# Side-chain replacements in a minibinder for a transglycosylase SLT domain protein

The target is a transglycosylase SLT domain-containing protein from Pseudomonadota.

Target sequence: MDLRHGTRTILGPLAFALFVAAGCTTQAPSAPIQALDSRALDIEARKNDVLRQLSECESGGTGESDRPIYGGRGAYVGRFQFSPRTVIGFVRDRDGRDLSYREAVALAHDHQQAAALAKYAIFERDAVSHWPLCNRKLGLDQQVAAIKSM

Starting binder sequence: QENDAELIPAWISEPERKDLYELYQKLSPKDRALFKEVMKNARSMSDKDYYSAIFYLHKKVDQ

Computed backbone of the complex, before any changes:
């Protein structure tokens, strides 16, 4: 039993699978595919850096915390200081889903969902104007334009 | 309960109207009066003032 499913058999498929996953990225530079993957990763990293800067400016950046944060006497919510109207509008545009006020507040507090929505708003809907003070302070219009030219 | 266009102005989008209607149904009579005043002024209120008032009203029902 162990001889048929022994280390040799498992090592062979696992080694091939591991080699394919790692080796395909390093074995030969297939210029079009490798260039696109590397550029796409760089673009995503730059987008995420914009989000990090924005959240730090808006709320102090709170990291990966889902701790409730309110500004503007409750009118602005979470690390990105979304208004509930903004959340509802973008989720409807992105997903075709209608959120309640409470669901919009919960999304804005969730660090992963709020970051994904801000990323969508800024880079797919050119909506950096929803953050006018931090846009001005950080030069976000210019950073976004630079990323989109990549 | 009825979808009262007099209560919640027709220019307010459907997702927000649904949330506001559900909120109103849970409010005390005193807080319903405040809700109505907010709705009357909603078009002229800044988003900050409007959602500060909505936040306050939600706190009244969340206890």
């Amino acid at each position: 039993m162990d001889l048929r499913h022994g280390t040799r058999t498992i090592l062979g498929p696992l080694a091939f699978a591991l080699f394919v996953a790692a080796g395909c990225t390093t074995q030969a530079p297939s210029a079009p595919i490798q260039a696109l993957d590397s550029r796409a990763l760089d673009i995503e990293a730059r987008k995420n850096d914009v989000l990090r800067q924005l959240s730090e400016c808006e709320s102090g950046g709170t990291g990966e915390s889902d701790r409730p944060i309110y500004g503007g006497r409750g009118a602005y919510v979470g690390r990105f200081q979304f208004s509930p109207r903004t959340v509802i509008g973008f989720v409807r545009d992105r997903d075709g889903r209608d959120l309640s006020y409470r669901e919009a507040v919960a999304l804005a507090h969730d660090h992963q969902q709020a970051a994904a929505l801000a990323k969508y708003a800024i880079f797919e809907r050119d909506a950096v104007s929803h953050w006018p003070l931090c846009n001005r302070k950080l030069g976000l219009d210019q950073q976004v334009a630079a990323i989109k030219s990549m | 309960q009825e979808n009262d266009a007099e209560l919640i102005p027709a220019w307010i989008s459907e997702p927000e109207r649904k949330d506001l209607y559900e909120l109103y149904q849970k409010l005390s009579p005193k807080d319903r009066a405040l809700f109505k005043e907010v709705m009357k002024n909603a078009r002229s209120m800044s988003d900050k003032d409007y959602y500060s008032a909505i936040f306050y009203l939600h706190k009244k029902v969340d206890q």

All structures and binding outcomes here are computed predictions, not measurements.

## Phe55Leu

Each variant is compared with the template, meaning the best design so far, initially the starting binder. The first replacement puts leucine at Phe55, which sits in the binder's third helix and rests against target Tyr70 and Gly74.

Predicted target engagement is greatly reduced relative to the template, and the variant has no reliable bound position. Leucine is hydrophobic too, but it probably cannot cover this target loop as a flat ring does.

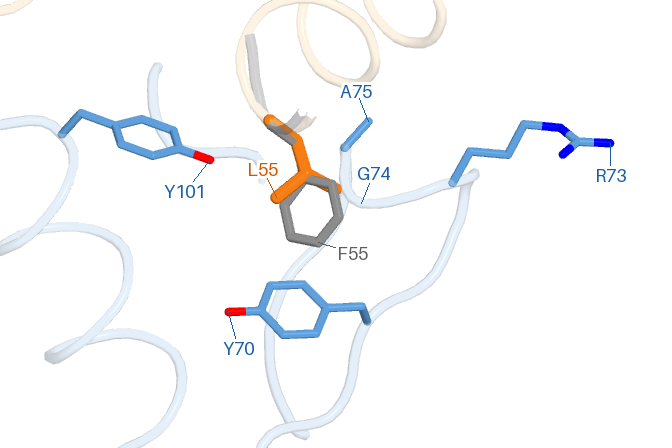
Phe55Leu overlaid on the template's pose near target Tyr70 and Gly74, with the old side chain gray, the new one orange and target residues blue. Here and below, any dashes link polar atoms that lie close in one sampled model; the text goes by what most predictions agree on, which may be fewer bonds.

## Phe55Ile

The same ring, lying on target Tyr70 and Gly74, now gives way to isoleucine, which branches close to the backbone.

With Phe55Ile present, predicted binding appears sharply diminished, and again no clear arrangement emerges. Two differently shaped aliphatic residues fare alike, suggesting that the site needs aromatic character or greater size.

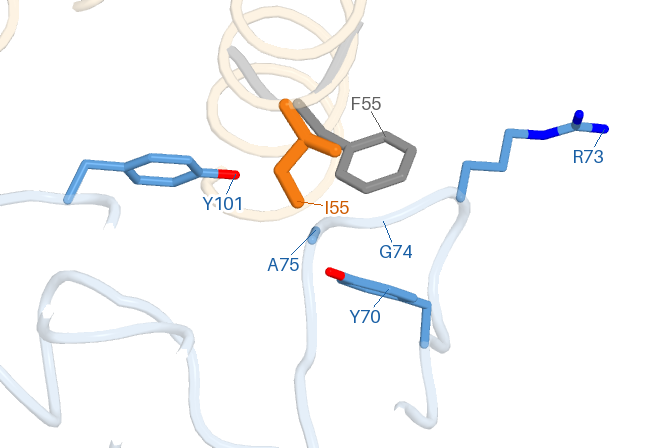
Phe55Ile overlaid on the template's pose near target Tyr70 and Gly74.

## Lys48Thr

Binder Lys48, in helix 3, leans on Gly72 and Tyr76 of that same target loop. Threonine is shorter and uncharged.

Given Lys48Thr, the variant is expected to roughly equal the template in binding. Thr48 keeps both contacts and adds a hydrogen bond to Tyr76. However, binder Tyr51 and Ser52 lose hydrogen bonds to the backbones of target Arg85 and Gly72, respectively. The gain and losses may cancel, and the template keeps its lysine.

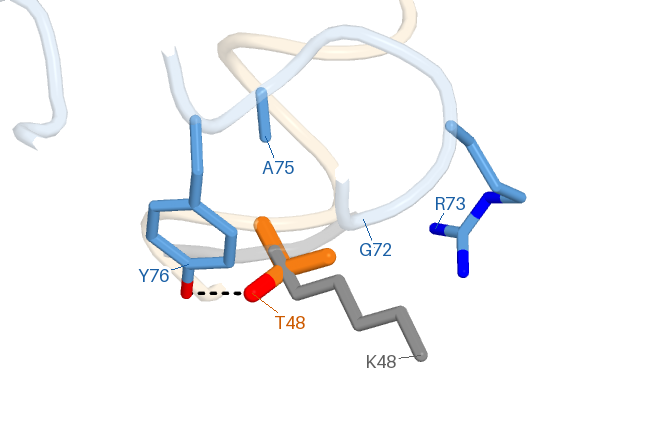
Lys48Thr beside target Gly72, Arg73, Ala75 and Tyr76.

## Asp19Asn

In the binder's first helix, Asp19 touches target Ser100 and Tyr101 and hydrogen-bonds to the Tyr101 backbone. Asparagine keeps the shape and removes the charge.

Once Asp19Asn is in the sequence, predicted affinity is much lower, and the binder's placement becomes uncertain. The carboxylate may be what matters: target Tyr101 lies near the start of a helix, where exposed backbone NH groups generally welcome negative charge.

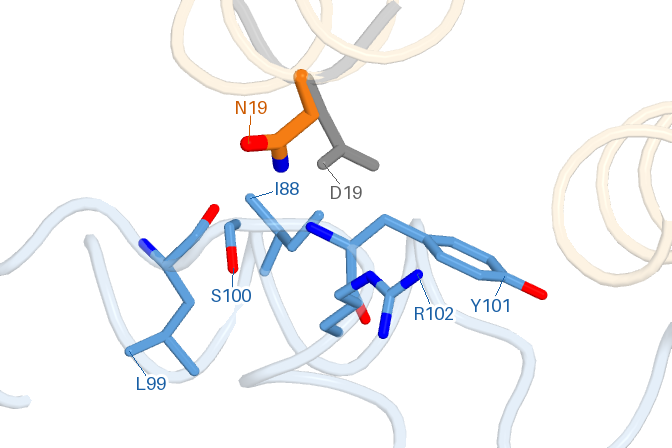
Asp19Asn overlaid on the template's pose near target Ser100, Tyr101 and Arg102.

## Tyr51Lys

Binder Tyr51, in helix 3, lies against target Ala75, Pro84 and Arg85 and hydrogen-bonds to the Arg85 backbone. Lysine substitutes a flexible, positively charged chain.

The predicted effect on target engagement is a large loss, with no dependable model of the complex. Removing the ring probably costs packing, and a positive charge beside Arg85 could add repulsion.

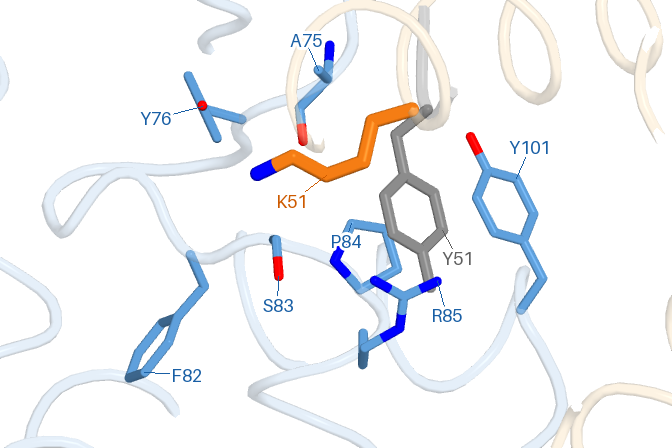
Tyr51Lys overlaid on the template's pose near target Ala75, Pro84 and Arg85.

## Tyr51His

Histidine offers a smaller, more polar ring where Tyr51 meets target Ala75, Pro84 and Arg85.

In the presence of Tyr51His, modelled binding is heavily diminished, and the docking is unresolved. A ring alone seems insufficient. Histidine is probably too short to reproduce both tyrosine's packing and its backbone hydrogen bond.

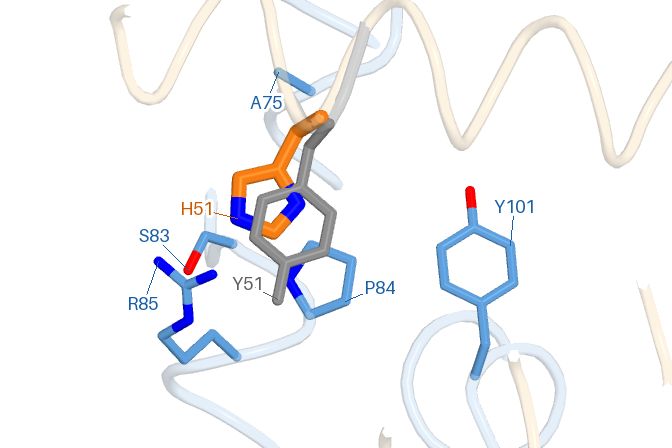
Tyr51His overlaid on the template's pose near target Ala75, Pro84 and Arg85.

## Asp19Trp

Binder Asp19, which hydrogen-bonds to the backbone of target Tyr101 and touches Ser100, is exchanged for bulky tryptophan.

This variant is expected to fall far short of the template in binding, and it settles into no convincing position. Like asparagine, tryptophan lacks the carboxylate, which may explain both results. Its size could also crowd the site.

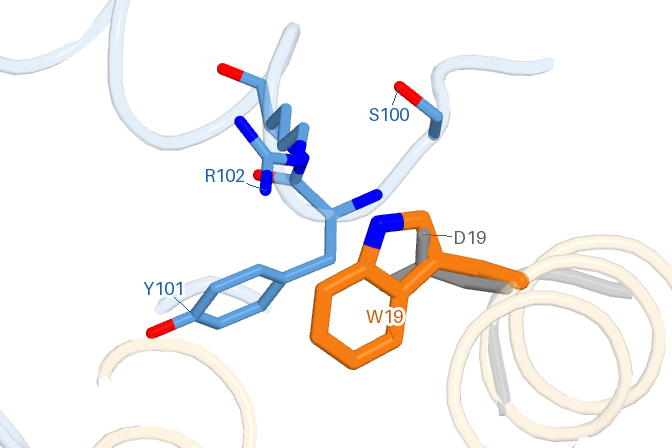
Asp19Trp overlaid on the template's pose near target Ser100, Tyr101 and Arg102.

## Lys59Gln

Lys59, late in the binder's third helix, has no consistent contact with the target. Glutamine is polar but neutral.

With Lys59Gln in place, predicted affinity is higher, and this variant becomes the template. Gln59 also stays clear of the target, so contacts do not explain the gain. One possibility is that less positive charge suits a target surface bearing several arginines.

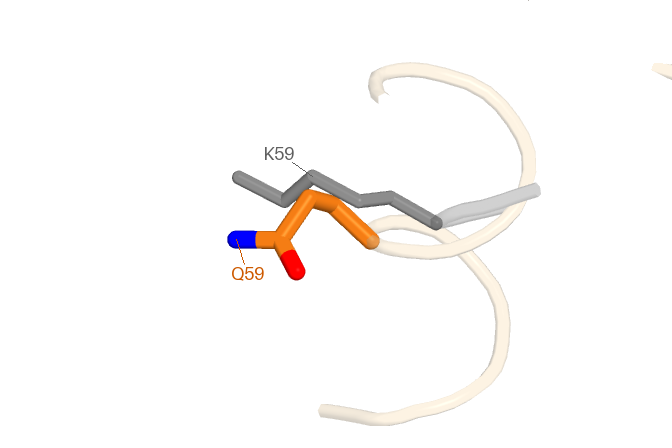
Lys59Gln, with no target residue close enough to be drawn.

## Glu16Tyr

Binder Glu16, in helix 1, forms a salt bridge with target Arg85 in the starting model. In the current template it instead touches Ser100 and Tyr101 and hydrogen-bonds to the Tyr101 backbone. Here it becomes tyrosine.

Computed engagement drops steeply relative to the template, leaving no trustworthy binding geometry. A large neutral ring is probably a poor substitute for a carboxylate accepting a backbone hydrogen bond.

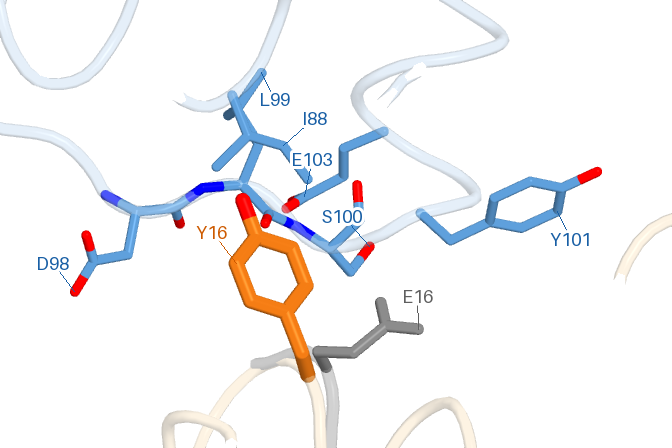
Glu16Tyr overlaid on the template's pose near target Leu99, Ser100 and Tyr101.

## Ile54Met

Binder Ile54, in helix 3, presses against target Tyr101. Methionine is also hydrophobic, but longer and unbranched.

With Ile54Met, predicted binding appears greatly enhanced, and the replacement is carried forward. Met54 still meets Tyr101. Elsewhere, binder Pro15 gains contact with target Leu99, while binder Glu16 stops packing against Tyr101. Since position 54 gains no new partner, the likely benefit is fit: a flexible, sulfur-containing chain can adapt to an aromatic ring, and methionine also favors helices.

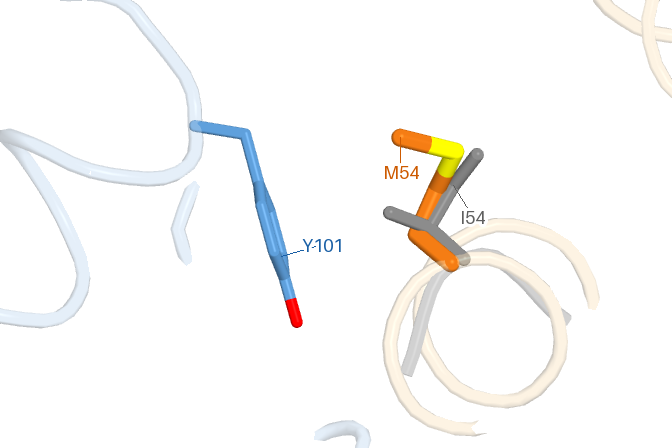
Ile54Met beside target Tyr101.

## Glu16Gln

Binder Glu16 retains its hydrogen bond to the backbone of target Tyr101. Glutamine matches its length without the charge.

Given Glu16Gln, binding is expected to be far weaker than the template's, and the model cannot place the binder with confidence. Bulk cannot readily explain this result. Taken with Glu16Tyr, it points to the negative charge, much as at position 19.

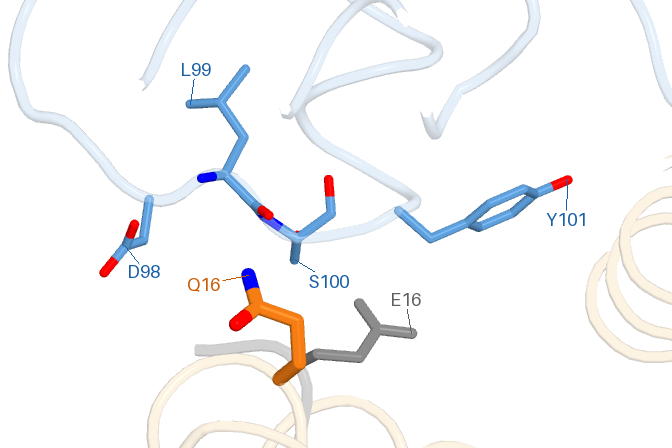
Glu16Gln overlaid on the template's pose near target Leu99, Ser100 and Tyr101.

## Asp47Thr

Binder Asp47, early in helix 3, sits against target Arg85 and forms a salt bridge with it. The replacement is threonine.

Once Asp47Thr is introduced, predicted affinity is much lower, with no well-defined complex. A neutral hydroxyl cannot form the salt bridge, which probably helps anchor this end of the helix.

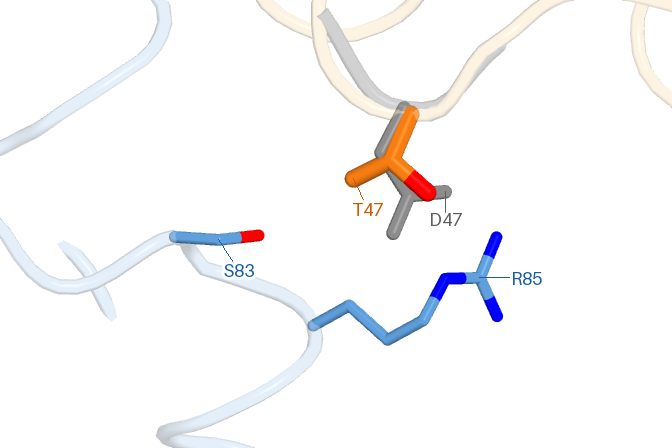
Asp47Thr overlaid on the template's pose near target Ser83 and Arg85.

## Glu14Asp

Glu14, in the binder loop just before helix 1, only grazes target Asp98. Aspartate keeps the charge on a shorter chain.

The predicted effect on engagement is a severe reduction, and the bound orientation is left in doubt. So slight a contact does not account for this. The change might disturb the start of helix 1, which positions binder Pro15 and Glu16.

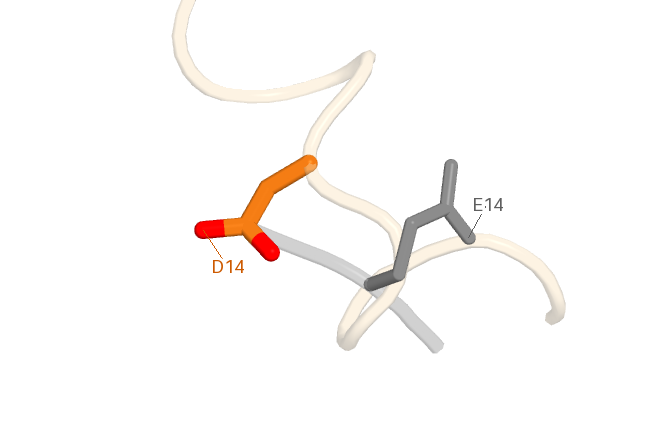
Glu14Asp overlaid on the template's pose, with no target residue close enough to be drawn.

## Met54Thr

Binder Met54, resting on target Tyr101, is replaced by small, polar threonine.

In its presence, modelled binding is greatly diminished, and no reliable docking is found. The predicted order here is methionine, then isoleucine, then threonine, consistent with a need for hydrophobic reach toward the Tyr101 ring.

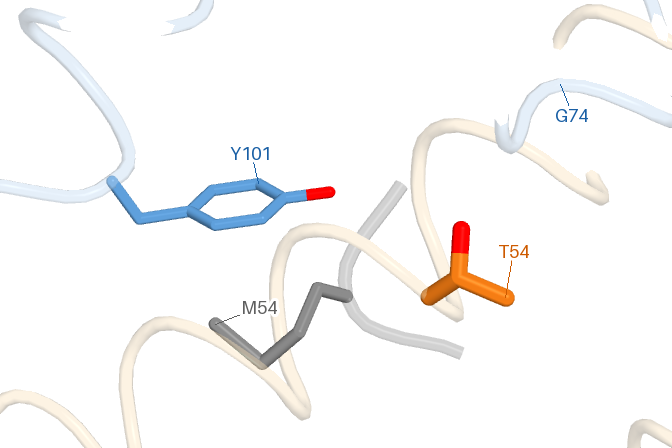
Met54Thr overlaid on the template's pose near target Gly74 and Tyr101.

## Phe55Trp

Binder Phe55 still covers target Tyr70 and Gly74. Tryptophan supplies a larger aromatic surface.

The variant is expected to bind about as well as the template, which keeps phenylalanine. Trp55 touches the same two residues. Set against the leucine and isoleucine results, this suggests that a flat aromatic face matters, while extra ring area adds little.

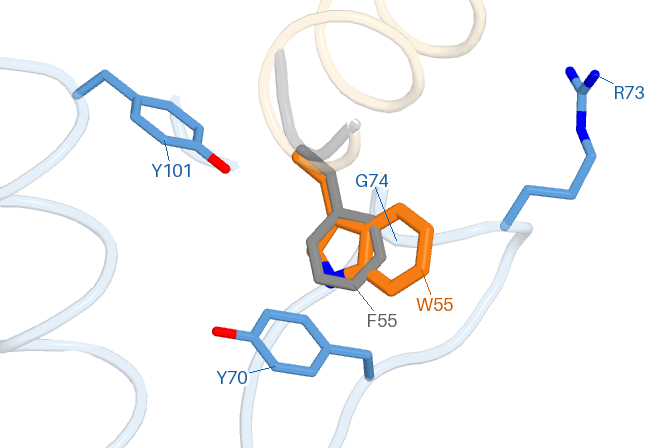
Phe55Trp beside target Tyr70, Arg73, Gly74 and Tyr101.

## Pro15Gly

At the start of the binder's first helix, Pro15 nestles against target Asp98, Leu99 and Ser100. Glycine removes the ring and frees the backbone.

With Pro15Gly in the sequence, predicted affinity is lower, so proline stays. Gly15 makes a backbone hydrogen bond to target Asp98, and binder Asp19 gains contact with target Arg102. However, the proline's packing disappears, as does the hydrogen bond from binder Glu16 to the target Tyr101 backbone. Proline probably provides both contact surface and rigidity.

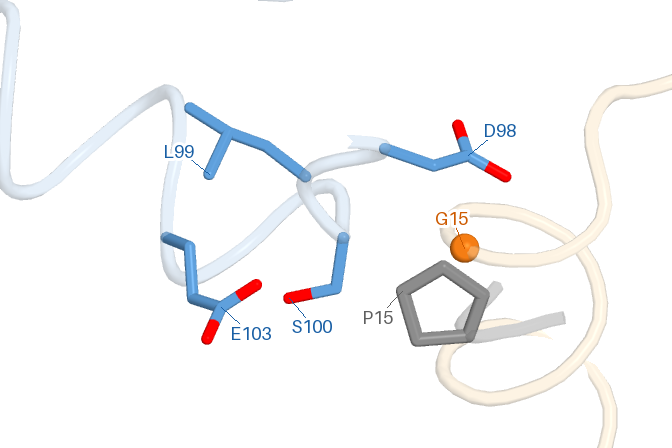
Pro15Gly beside target Asp98, Leu99, Ser100 and Glu103.

## His58Tyr

Binder His58, in helix 3, contacts target Tyr101 and Arg102 and hydrogen-bonds to the latter. Tyrosine brings a larger ring with a hydroxyl.

Predicted engagement improves relative to the template, and the replacement is adopted. Tyr58 touches both residues but lacks the hydrogen bond. Binder Glu16 again packs against target Ser100 and Tyr101, and binder Tyr51 recovers its hydrogen bond to the target Arg85 backbone, although binder Asp19 stops packing against Ser100. The longer side chain may seat the whole interface better.

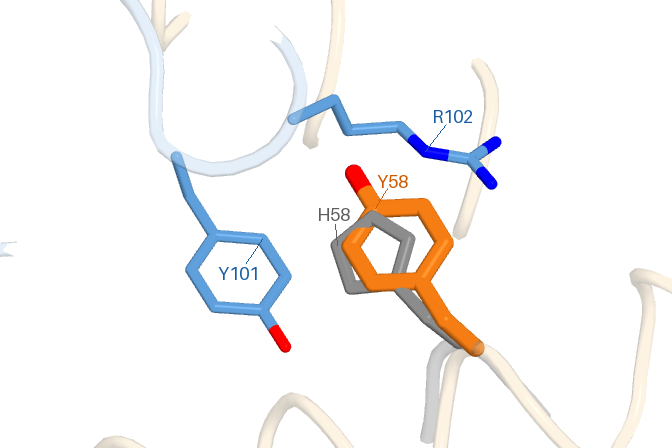
His58Tyr beside target Tyr101 and Arg102.

## Tyr51Leu

Binder Tyr51 now touches target Ala75, Pro84, Arg85 and Tyr101 and hydrogen-bonds to the Arg85 backbone. Leucine offers hydrophobic bulk alone.

With Tyr51Leu, predicted binding appears much diminished, and the complex lacks a clear arrangement. Lysine, histidine and leucine all fare poorly here, suggesting that the site uses tyrosine's combination of ring, reach and hydroxyl.

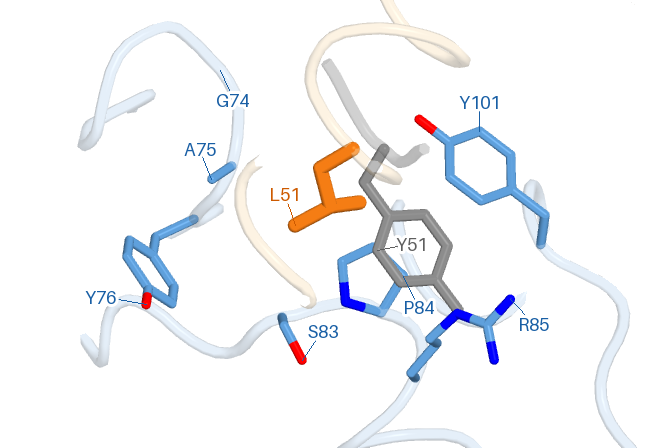
Tyr51Leu overlaid on the template's pose near target Ala75, Pro84, Arg85 and Tyr101.

## Tyr58Phe

Binder Tyr58 lies against target Tyr101 and Arg102. Phenylalanine removes only its hydroxyl.

Given Tyr58Phe, the variant is expected to fall short of the template in binding, so tyrosine is retained. Phe58 keeps both contacts, and the backbone of binder Phe55 even gains a hydrogen bond to target Tyr101. The contacts do not explain the decline, though the hydroxyl may suit the polar surroundings of Arg102.

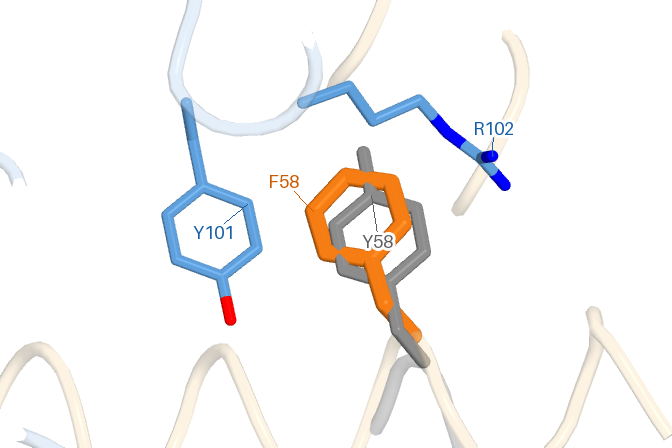
Tyr58Phe beside target Tyr101 and Arg102.

## The resulting design

The best design overall carries Ile54Met/His58Tyr/Lys59Gln. It is predicted to bind far better than the starting binder, and its interface is modelled with confidence.

Final binder sequence: QENDAELIPAWISEPERKDLYELYQKLSPKDRALFKEVMKNARSMSDKDYYSAMFYLYQKVDQ

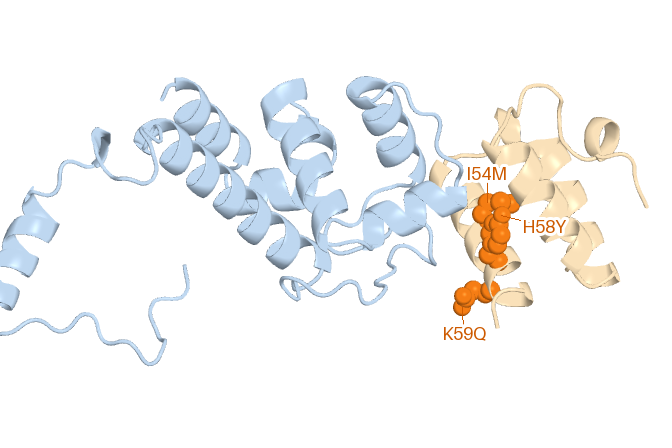
The final complex, with the target pale blue, the binder pale orange and the side chains that differ from the start as orange spheres.

## What this target wants from a binder

The predictions favor surrounding target Tyr101 from two binder helices. From helix 3, its surroundings suit a flexible hydrophobic methionine at 54 and tyrosine at 58, which also meets target Arg102. From helix 1, the predictions favor acidic Glu16 and Asp19, which in the final model hydrogen-bond to the target's Tyr101 backbone and Ser100, respectively. Rigid Pro15 rests on the target loop from Asp98 to Ser100.

Around target Pro84 and Arg85, the models favor binder Tyr51 for packing and a backbone hydrogen bond, and Asp47 for a salt bridge. Target Tyr70 and Gly74 suit an aromatic residue at binder position 55, either phenylalanine or tryptophan. Position 48 accepts lysine or threonine, and glutamine is preferred to lysine at 59. Binder Ser52 hydrogen-bonds to the backbone of target Gly72 and Arg73, and binder Asp62 pairs with target Arg102, but neither position is tested.

The predictions argue against neutralizing binder positions 16, 19 or 47, exchanging the rings at 51 and 55 for aliphatic chains, or shrinking the side chains at 15, 51 and 54. They also discourage removing the Tyr58 hydroxyl or shortening Glu14, a reminder that a conservative replacement can matter even where the contacts give little warning.